Sequence variants of a nanobody against a predicted metal-binding protein from Gordonibacter

The target was a predicted metal-binding protein from Gordonibacter, or possibly one domain of it.

Target sequence: MDARRGAFVCELAARTRNRGFTHYGCTPATSLSVNPAVRSLCAENRCQSYGRNWTCPPACGTLDDFSAALASRSVALVVQTVGQLEDEFDVEGMMAAERVHKERFAVLAQDALDGFNTGRQGLGSGIPRPLPLSAGACTLCTTCSCPDAPCRHPDRALVSMEAAGLMVSEACETAGLPYYHGPGAISYTSCILL

Starting nanobody, numbered sequentially along the chain: EVQLLESGGGLVQPGGSLRLSCAASGFTSDKYYESWVRQAPGKGPEWVSGIFTGTDRIYYARSVKGRFTISRDNSKNTLYLQMNSLRAEDTAVYYCARTDDPDTDLSTLEDYDYRGQGTLVTVSS

Predicted complex (target, then binder):
Amino acid sequence: MDARRGAFVCELAARTRNRGFTHYGCTPATSLSVNPAVRSLCAENRCQSYGRNWTCPPACGTLDDFSAALASRSVALVVQTVGQLEDEFDVEGMMAAERVHKERFAVLAQDALDGFNTGRQGLGSGIPRPLPLSAGACTLCTTCSCPDAPCRHPDRALVSMEAAGLMVSEACETAGLPYYHGPGAISYTSCILL
Amino acid sequence: EVQLLESGGGLVQPGGSLRLSCAASGFTSDKYYESWVRQAPGKGPEWVSGIFTGTDRIYYARSVKGRFTISRDNSKNTLYLQMNSLRAEDTAVYYCARTDDPDTDLSTLEDYDYRGQGTLVTVSS
């Protein structure tokens, strides 16, 4: 690993705890793959965002785009938020855990992007910009402007791991994180490709 | 000091292609949104496509998706719009617009910090 990239990854990993993540790990980017079956689950439109959100298919990019993005990076920093539920049907607890996760991750994603912008100088190597991949569709706006008007927050909106075709269970396993936390818990997982 | 200059417009038959350029000079920011906005005769401005340089995310309006390609050459500080499969309804003055301000209403041409003079594209048989 390039010494400058190694230092950047270490600094970002240290910030991960400071941003409130208690479950996180790194894995080589080569341990992950873009899976068409994951993208097909997005097309089932269970969250009602397919074709209506700039961070969801088809607007968010092709699987080829994300395969190339994955291939150009060395490390995935995988982060996870675990929420405790009253029971298996505690939708309010699930939504709260998701909100906490997305809020923390948005801050960490900005740390990564800002650190890259200030630290990248004179690089002939073409070291790629960090790619943060969140959880679930973007919720920055009550109603997304996709596809009829430009994204209102292009500086903050994030594509999810699932929309990019990454299997969350695979990412958790390779990063040394549990995917399933039992019937009394919910987890949300995101990553930053470096 | 800050300038955006569009070029590449012209007369083309339906189904034809054109490539528009927008040369930028005098800018100091490295995180900004650049877009193409078009205005057909007698109509209001219509957002076409944009790119945010902070993440390299690219966006297309529904009406042009699959036919138009936005790109940027950072070494020349130039934004491009490759327009293929042109239709009569694509006839418009095309403006390059740019903003550094995250509070900009990106659907409103007048709210962008900067815009060029425009280049006319006419699609007619």

All structures were computed models, and all binding outcomes were predictions rather than measurements.

Step 1 made the edit S107Y in CDR3 of the binder, where the serine had rested against target P150. The prediction was a probable improvement in binding, and the variant became the parent sequence for further edits. Y107 lay against target D148 and A149 and hydrogen-bonded to target R152. The binder also shifted: its Y33 gained contact with target P150 and a hydrogen bond to the target C151 backbone, and its framework residue W47 reached target D148. Binder K31, T53 and R57 lost polar links to target D114, R129 and W54, respectively. The reach of the tyrosine ring and hydroxyl probably allowed a fit along this target loop that outweighed those losses.

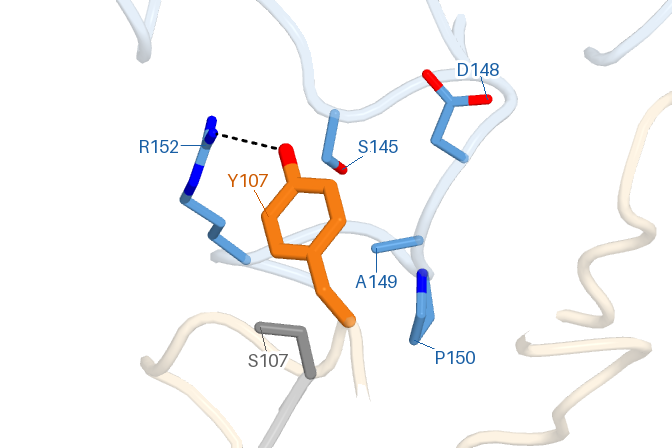
S107Y beside target D148, A149, P150 and R152, with the old side chain in gray, the new one in orange and target residues in blue. Throughout, dashed lines are the polar contacts of just the one model drawn; the text counts only contacts that most of the models share.

Step 2 combined Y33W in CDR1 with D56E in CDR2. Y33 had touched target P150 and P154 and bonded to the C151 backbone, whereas D56 had only grazed target R129. With Y33W/D56E, the binder was predicted to hold the target less firmly, and the parent sequence was kept. W33 still met both prolines but lacked the hydrogen bond, and E56 made no lasting contact. The missing bond or the bulkier ring may have been responsible, although the two edits were not separated.

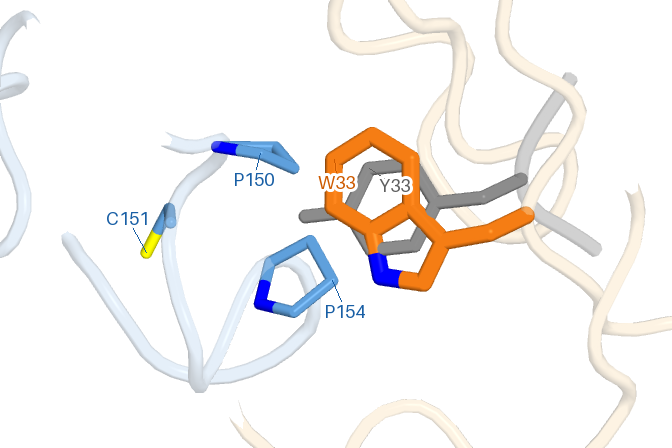
Y33W with target P150, C151 and P154.

Step 3 introduced F52I/L106V. F52 in CDR2 had lain against target P154 and D155, and L106 in CDR3 against target P150. Relative to the parent sequence, the computed outcome was strongly negative for binding, and neither edit was retained. The variant could not be placed reliably on the target. Both replacements were smaller and branched near the backbone, so they may have fallen short of the proline rings.

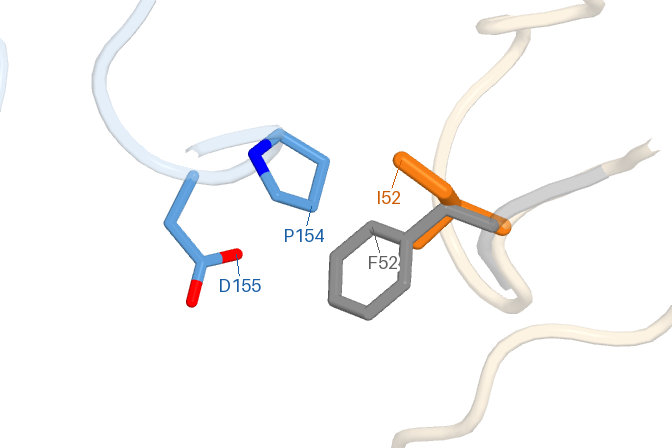
F52I with target P154 and D155, the variant superimposed on the parent pose.

Step 4 tested Y33I/L106Y. Both original residues had contacted target P150, and Y33 had also engaged target P154 and the C151 backbone. The variant was classed as sharply reducing predicted affinity and was set aside. Its binding geometry remained uncertain. Isoleucine could not have supplied the tyrosine's hydrogen bond, and a ring at position 106 may have crowded target P150.

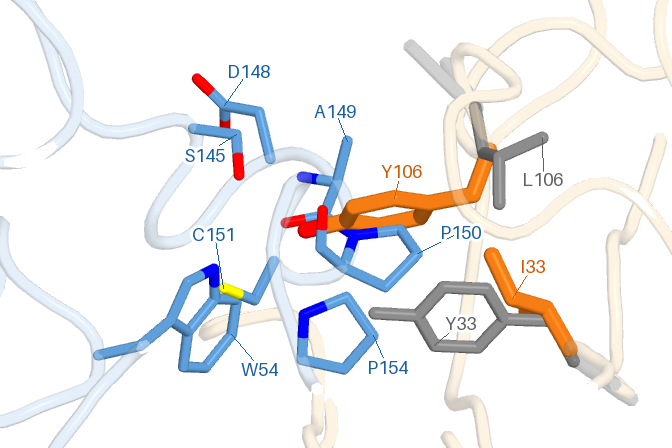
Y33I/L106Y superimposed on the parent pose, with target W54, P150, C151 and P154 among the residues drawn.

Step 5 paired E34L in CDR1 with F52W in CDR2. E34 had made no persistent contact with the target, while F52 had touched target P154 and D155. The models indicated a probable improvement in binding, and E34L/F52W entered the parent sequence. W52 preserved both contacts and added a hydrogen bond to target D155, and L34 stayed out of contact. An indole can cover a proline while donating a hydrogen bond, which plausibly explained the gain, though an indirect contribution from L34 could not be excluded.

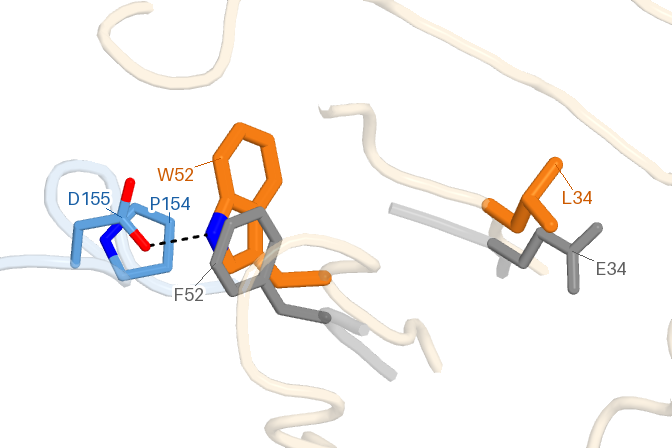
E34L/F52W with target P154 and D155.

Step 6 made the edits Y33M/R57I. Y33 had contacted target P150, P154 and the C151 backbone, and R57 in CDR2 had by then regained its hydrogen bond to the backbone of target W54. The edited binder was expected to grip the target more firmly, and both edits were carried forward. M33 kept the proline contacts, I57 only brushed target P154, and both hydrogen bonds disappeared. In CDR3, binder P102 now met target R152, and binder D103 formed a backbone-to-backbone hydrogen bond with R152 and leaned on target H153. Binder Y107 left target D148 and A149. A flexible methionine may have let CDR3 settle differently, but the effect could not be assigned to either edit alone.

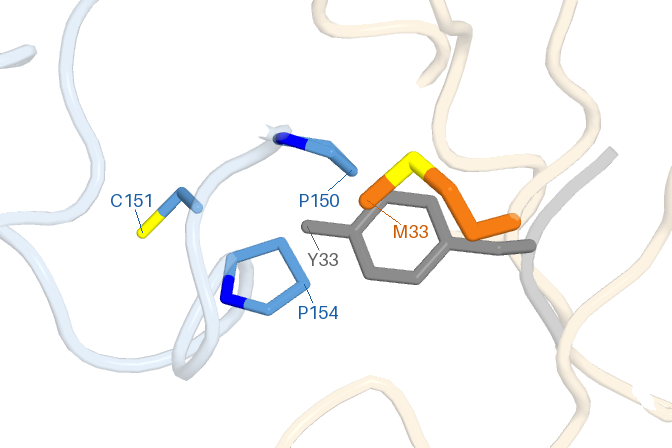
Y33M with target P150, C151 and P154.

Step 7 made the single edit M33W, replacing the methionine that lay against target P150 and P154. The computed effect on binding was strongly negative, and the parent sequence stood. W33 touched the same prolines, but binder P102 lost its contact with target R152, and binder D103 lost its backbone bond to that residue. A new hydrogen bond from D103 to target H153 and the return of binder Y107 to target D148 and A149 did not compensate. The large, rigid indole probably disturbed the seating of CDR3.

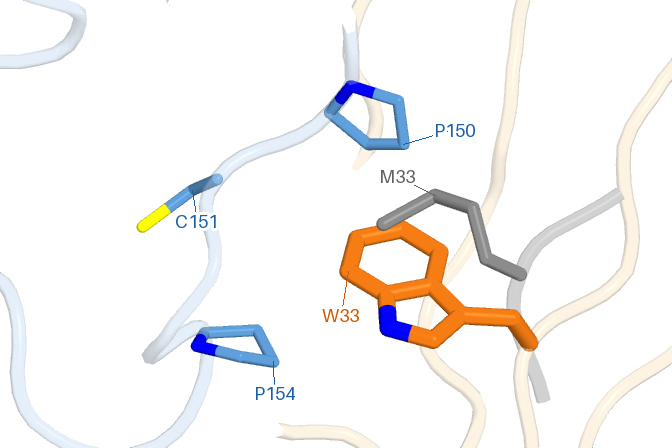
M33W with target P150, C151 and P154.

Step 8 introduced W52L/Y59I in CDR2. W52 had covered target P154 and bonded to D155, and Y59 had sat against target W54, P150 and C151. The prediction classed the pair as strongly affinity-reducing, and it was dropped. No dependable model of the complex emerged. Exchanging two aromatic rings for smaller aliphatic groups likely removed packing surface along with the indole's hydrogen bond.

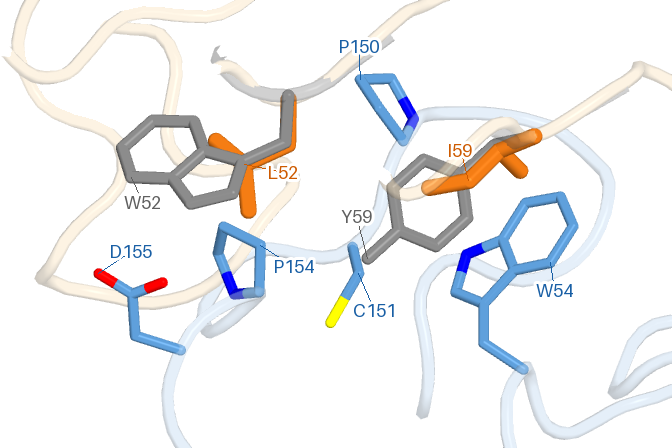
W52L/Y59I superimposed on the parent pose, with target W54, P150, C151, P154 and D155.

Step 9 tested K31Y/W52H. Both old residues had engaged target D155, K31 of CDR1 through a salt bridge and W52 through a hydrogen bond and packing that extended to target P154. Predicted binding was far worse than for the parent sequence, which was retained. Y31 had no stable partner, and H52 touched only P154. Binder T55 reached D155, but binder P102 left P154, and binder D103 traded its backbone bond to target R152 and its packing against target H153 for a hydrogen bond to H153. Losing both polar links to D155 was a likely cause.

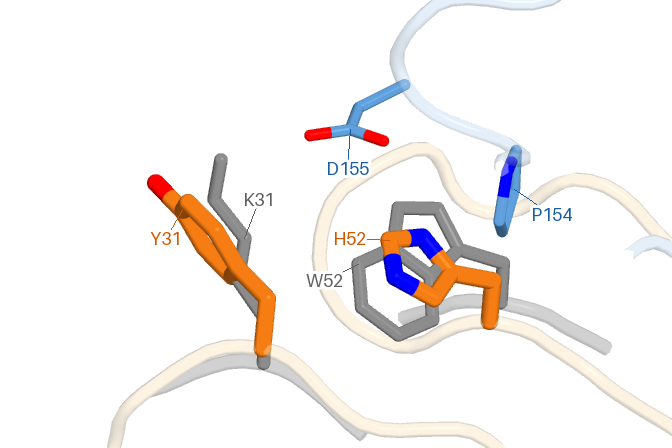
K31Y/W52H with target P154 and D155.

Step 10 combined the reversion M33Y with D103N. M33 had touched target P150 and P154, and D103 had engaged target H153 and the R152 backbone. With these edits in place, the binder fell far below the parent sequence in predicted binding, and neither was kept. The complex was too uncertain for contacts to explain the result. Tyrosine had been accommodated at position 33 earlier, which cast suspicion on the lost charge at 103, although the surrounding sequence had since changed.

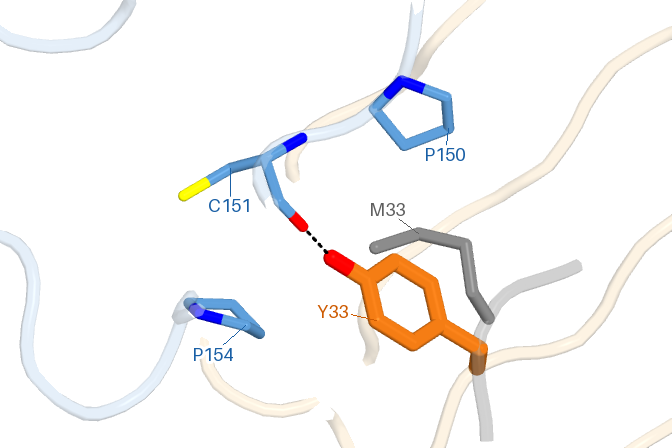
M33Y with target P150, C151 and P154.

Step 11 made the edits S29F/W52Y. S29 in CDR1 had lacked any regular target contact, whereas W52 had engaged target P154 and D155. The prediction was a probable impairment, and a large one, so the parent sequence was unchanged. The binder's position could not be established. Tyrosine may have failed to reproduce the shape and bonding geometry of the indole, or F29 may have distorted CDR1.

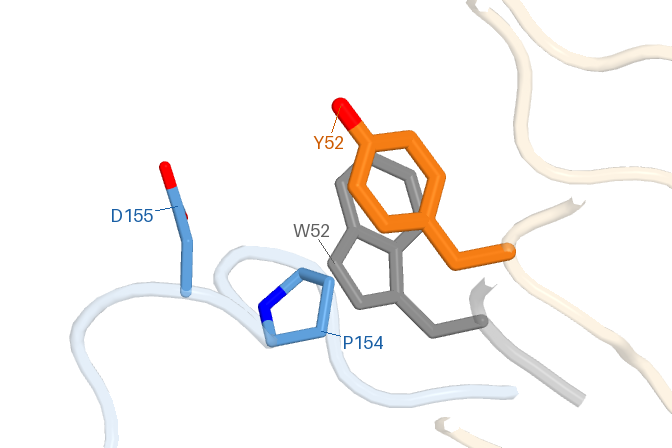
W52Y with target P154 and D155.

Step 12 placed two amides in CDR2 through I57Q/Y59N. I57 had been in marginal contact with target P154, and Y59 had rested on target W54, P150 and C151. The modelled binder held the target much less firmly, and the edits were discarded. Q57 packed against P154, while N59 still touched W54 and P150 and hydrogen-bonded to the C151 backbone. Binder Y107 regained target D148 and A149, but binder M33 lost target P154 and binder P102 lost target R152. A small polar group was apparently a poor substitute for the ring, even with a new hydrogen bond, though Q57 may have shared in the effect.

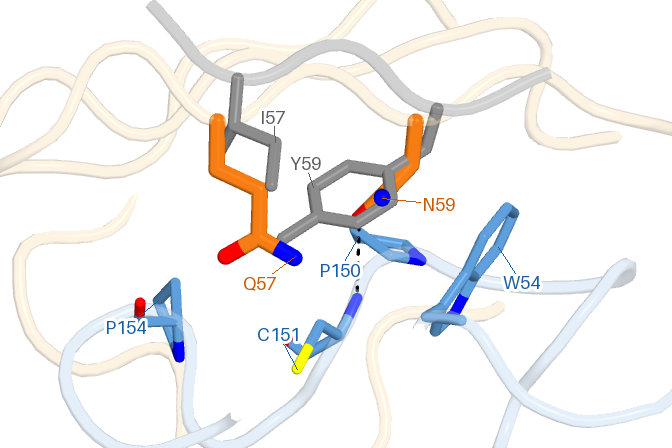
I57Q/Y59N with target W54, P150, C151 and P154.

Step 13 introduced Y59V/D103F. Y59 had contacted target W54, P150 and C151, and D103 had contacted target R152 and H153. Against the parent sequence, the computed outcome was markedly negative for binding, and the variant was not adopted. No trustworthy arrangement of the two chains was obtained. Valine may have been too short to fill the tyrosine's place, and phenylalanine may have suited the polar surroundings of R152 poorly.

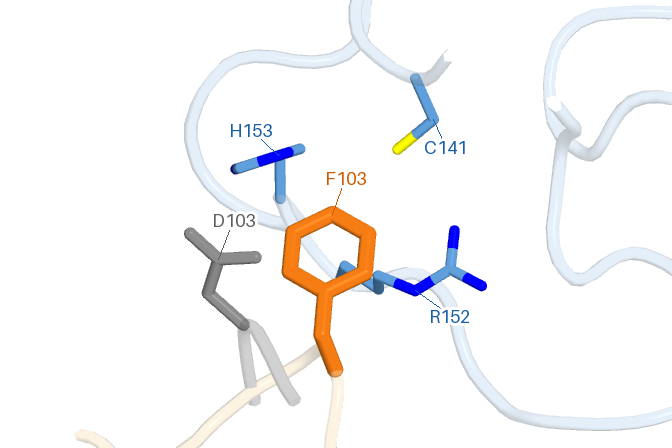
D103F with target C141, R152 and H153, the variant superimposed on the parent pose.

Step 14 tested K31R/Y59M, altering the lysine paired with target D155 and the tyrosine lying against target W54, P150 and C151. The pair was classed as greatly lowering predicted affinity and was not carried forward. New contacts could not be assigned with confidence. Because arginine preserved the positive charge, loss of the ring at position 59 seemed the likelier cause, but this was not tested separately.

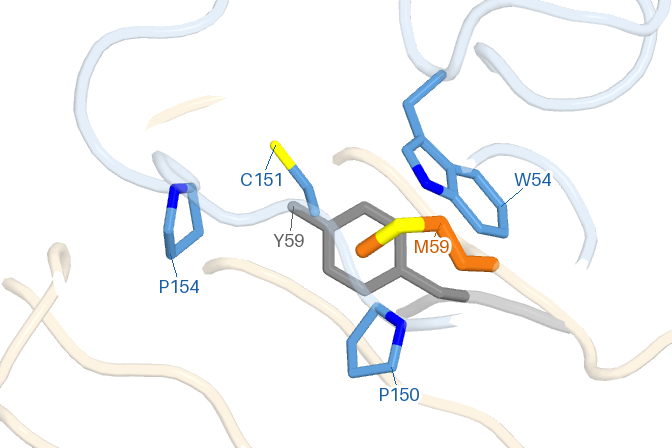
Y59M with target W54, P150, C151 and P154.

Step 15 made the edits M33L/D103W. M33 had spanned target P150 and P154, and D103 had met target H153 and the R152 backbone. With both in place, the binder was predicted to underperform the parent sequence by a wide margin, and they were rejected. The models gave no reliable placement. Branched leucine may have fitted the prolines less well than methionine, or the bulky tryptophan may have reshaped CDR3.

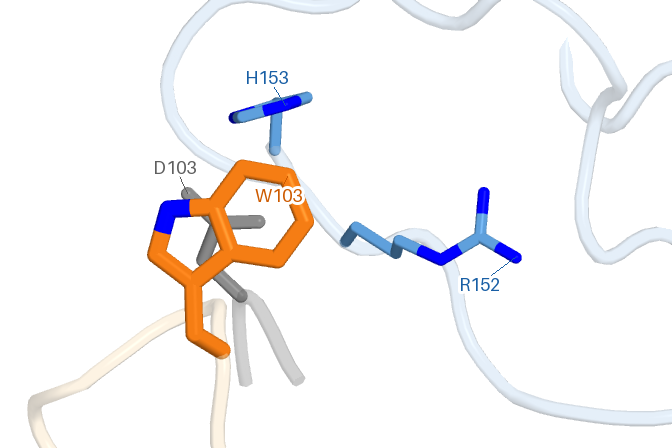
D103W with target R152 and H153.

The best design overall was the parent sequence from step 6. It carried Y33M/E34L/F52W/R57I/S107Y, had a confidently modelled interface and was predicted to bind far better than the starting nanobody.

Final sequence: EVQLLESGGGLVQPGGSLRLSCAASGFTSDKYMLSWVRQAPGKGPEWVSGIWTGTDIIYYARSVKGRFTISRDNSKNTLYLQMNSLRAEDTAVYYCARTDDPDTDLYTLEDYDYRGQGTLVTVSS

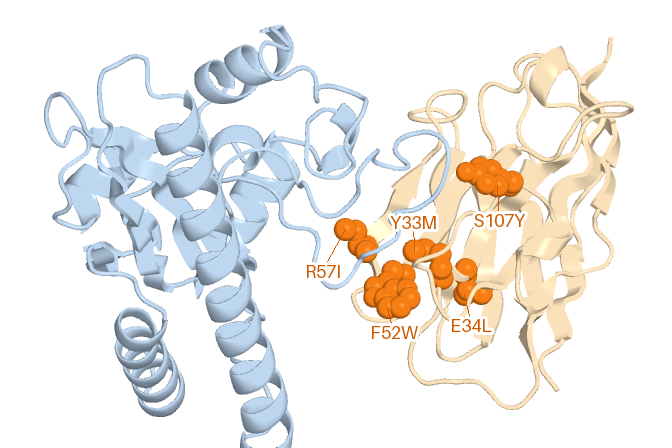
The whole final complex, with the target in pale blue, the binder in pale orange and the side chains that differ from the start as orange spheres.

Taken together, the predictions favored a binder that covered target P150 and P154 with hydrophobic side chains and supplied polar partners for target R152 and D155. Binder M33, W47, W52, Y59, P102 and L106 provided most of the cover, with W47 and Y59 also meeting target W54 and framework R62 resting on target P147. Target D155 was paired with a positive charge at binder position 31 and a tryptophan at 52. Target R152 was held by the backbone of binder D103 and a salt bridge from binder D105. Tyrosine rather than serine at 107 was the only gain traced to a single edit, while M33, L34, W52 and I57 were favored as members of pairs.

The predictions most directly disfavored tryptophan in place of the flexible methionine at 33. They also went against every variant that replaced K31, W52, Y59, D103 or L106, including aromatic substitutes at 52 and asparagine at 103, although each of these changes came with a second edit. Overall, they favored keeping broad rings at 52 and 59 and CDR3 seated against target R152, even over alternatives that added a hydrogen bond elsewhere.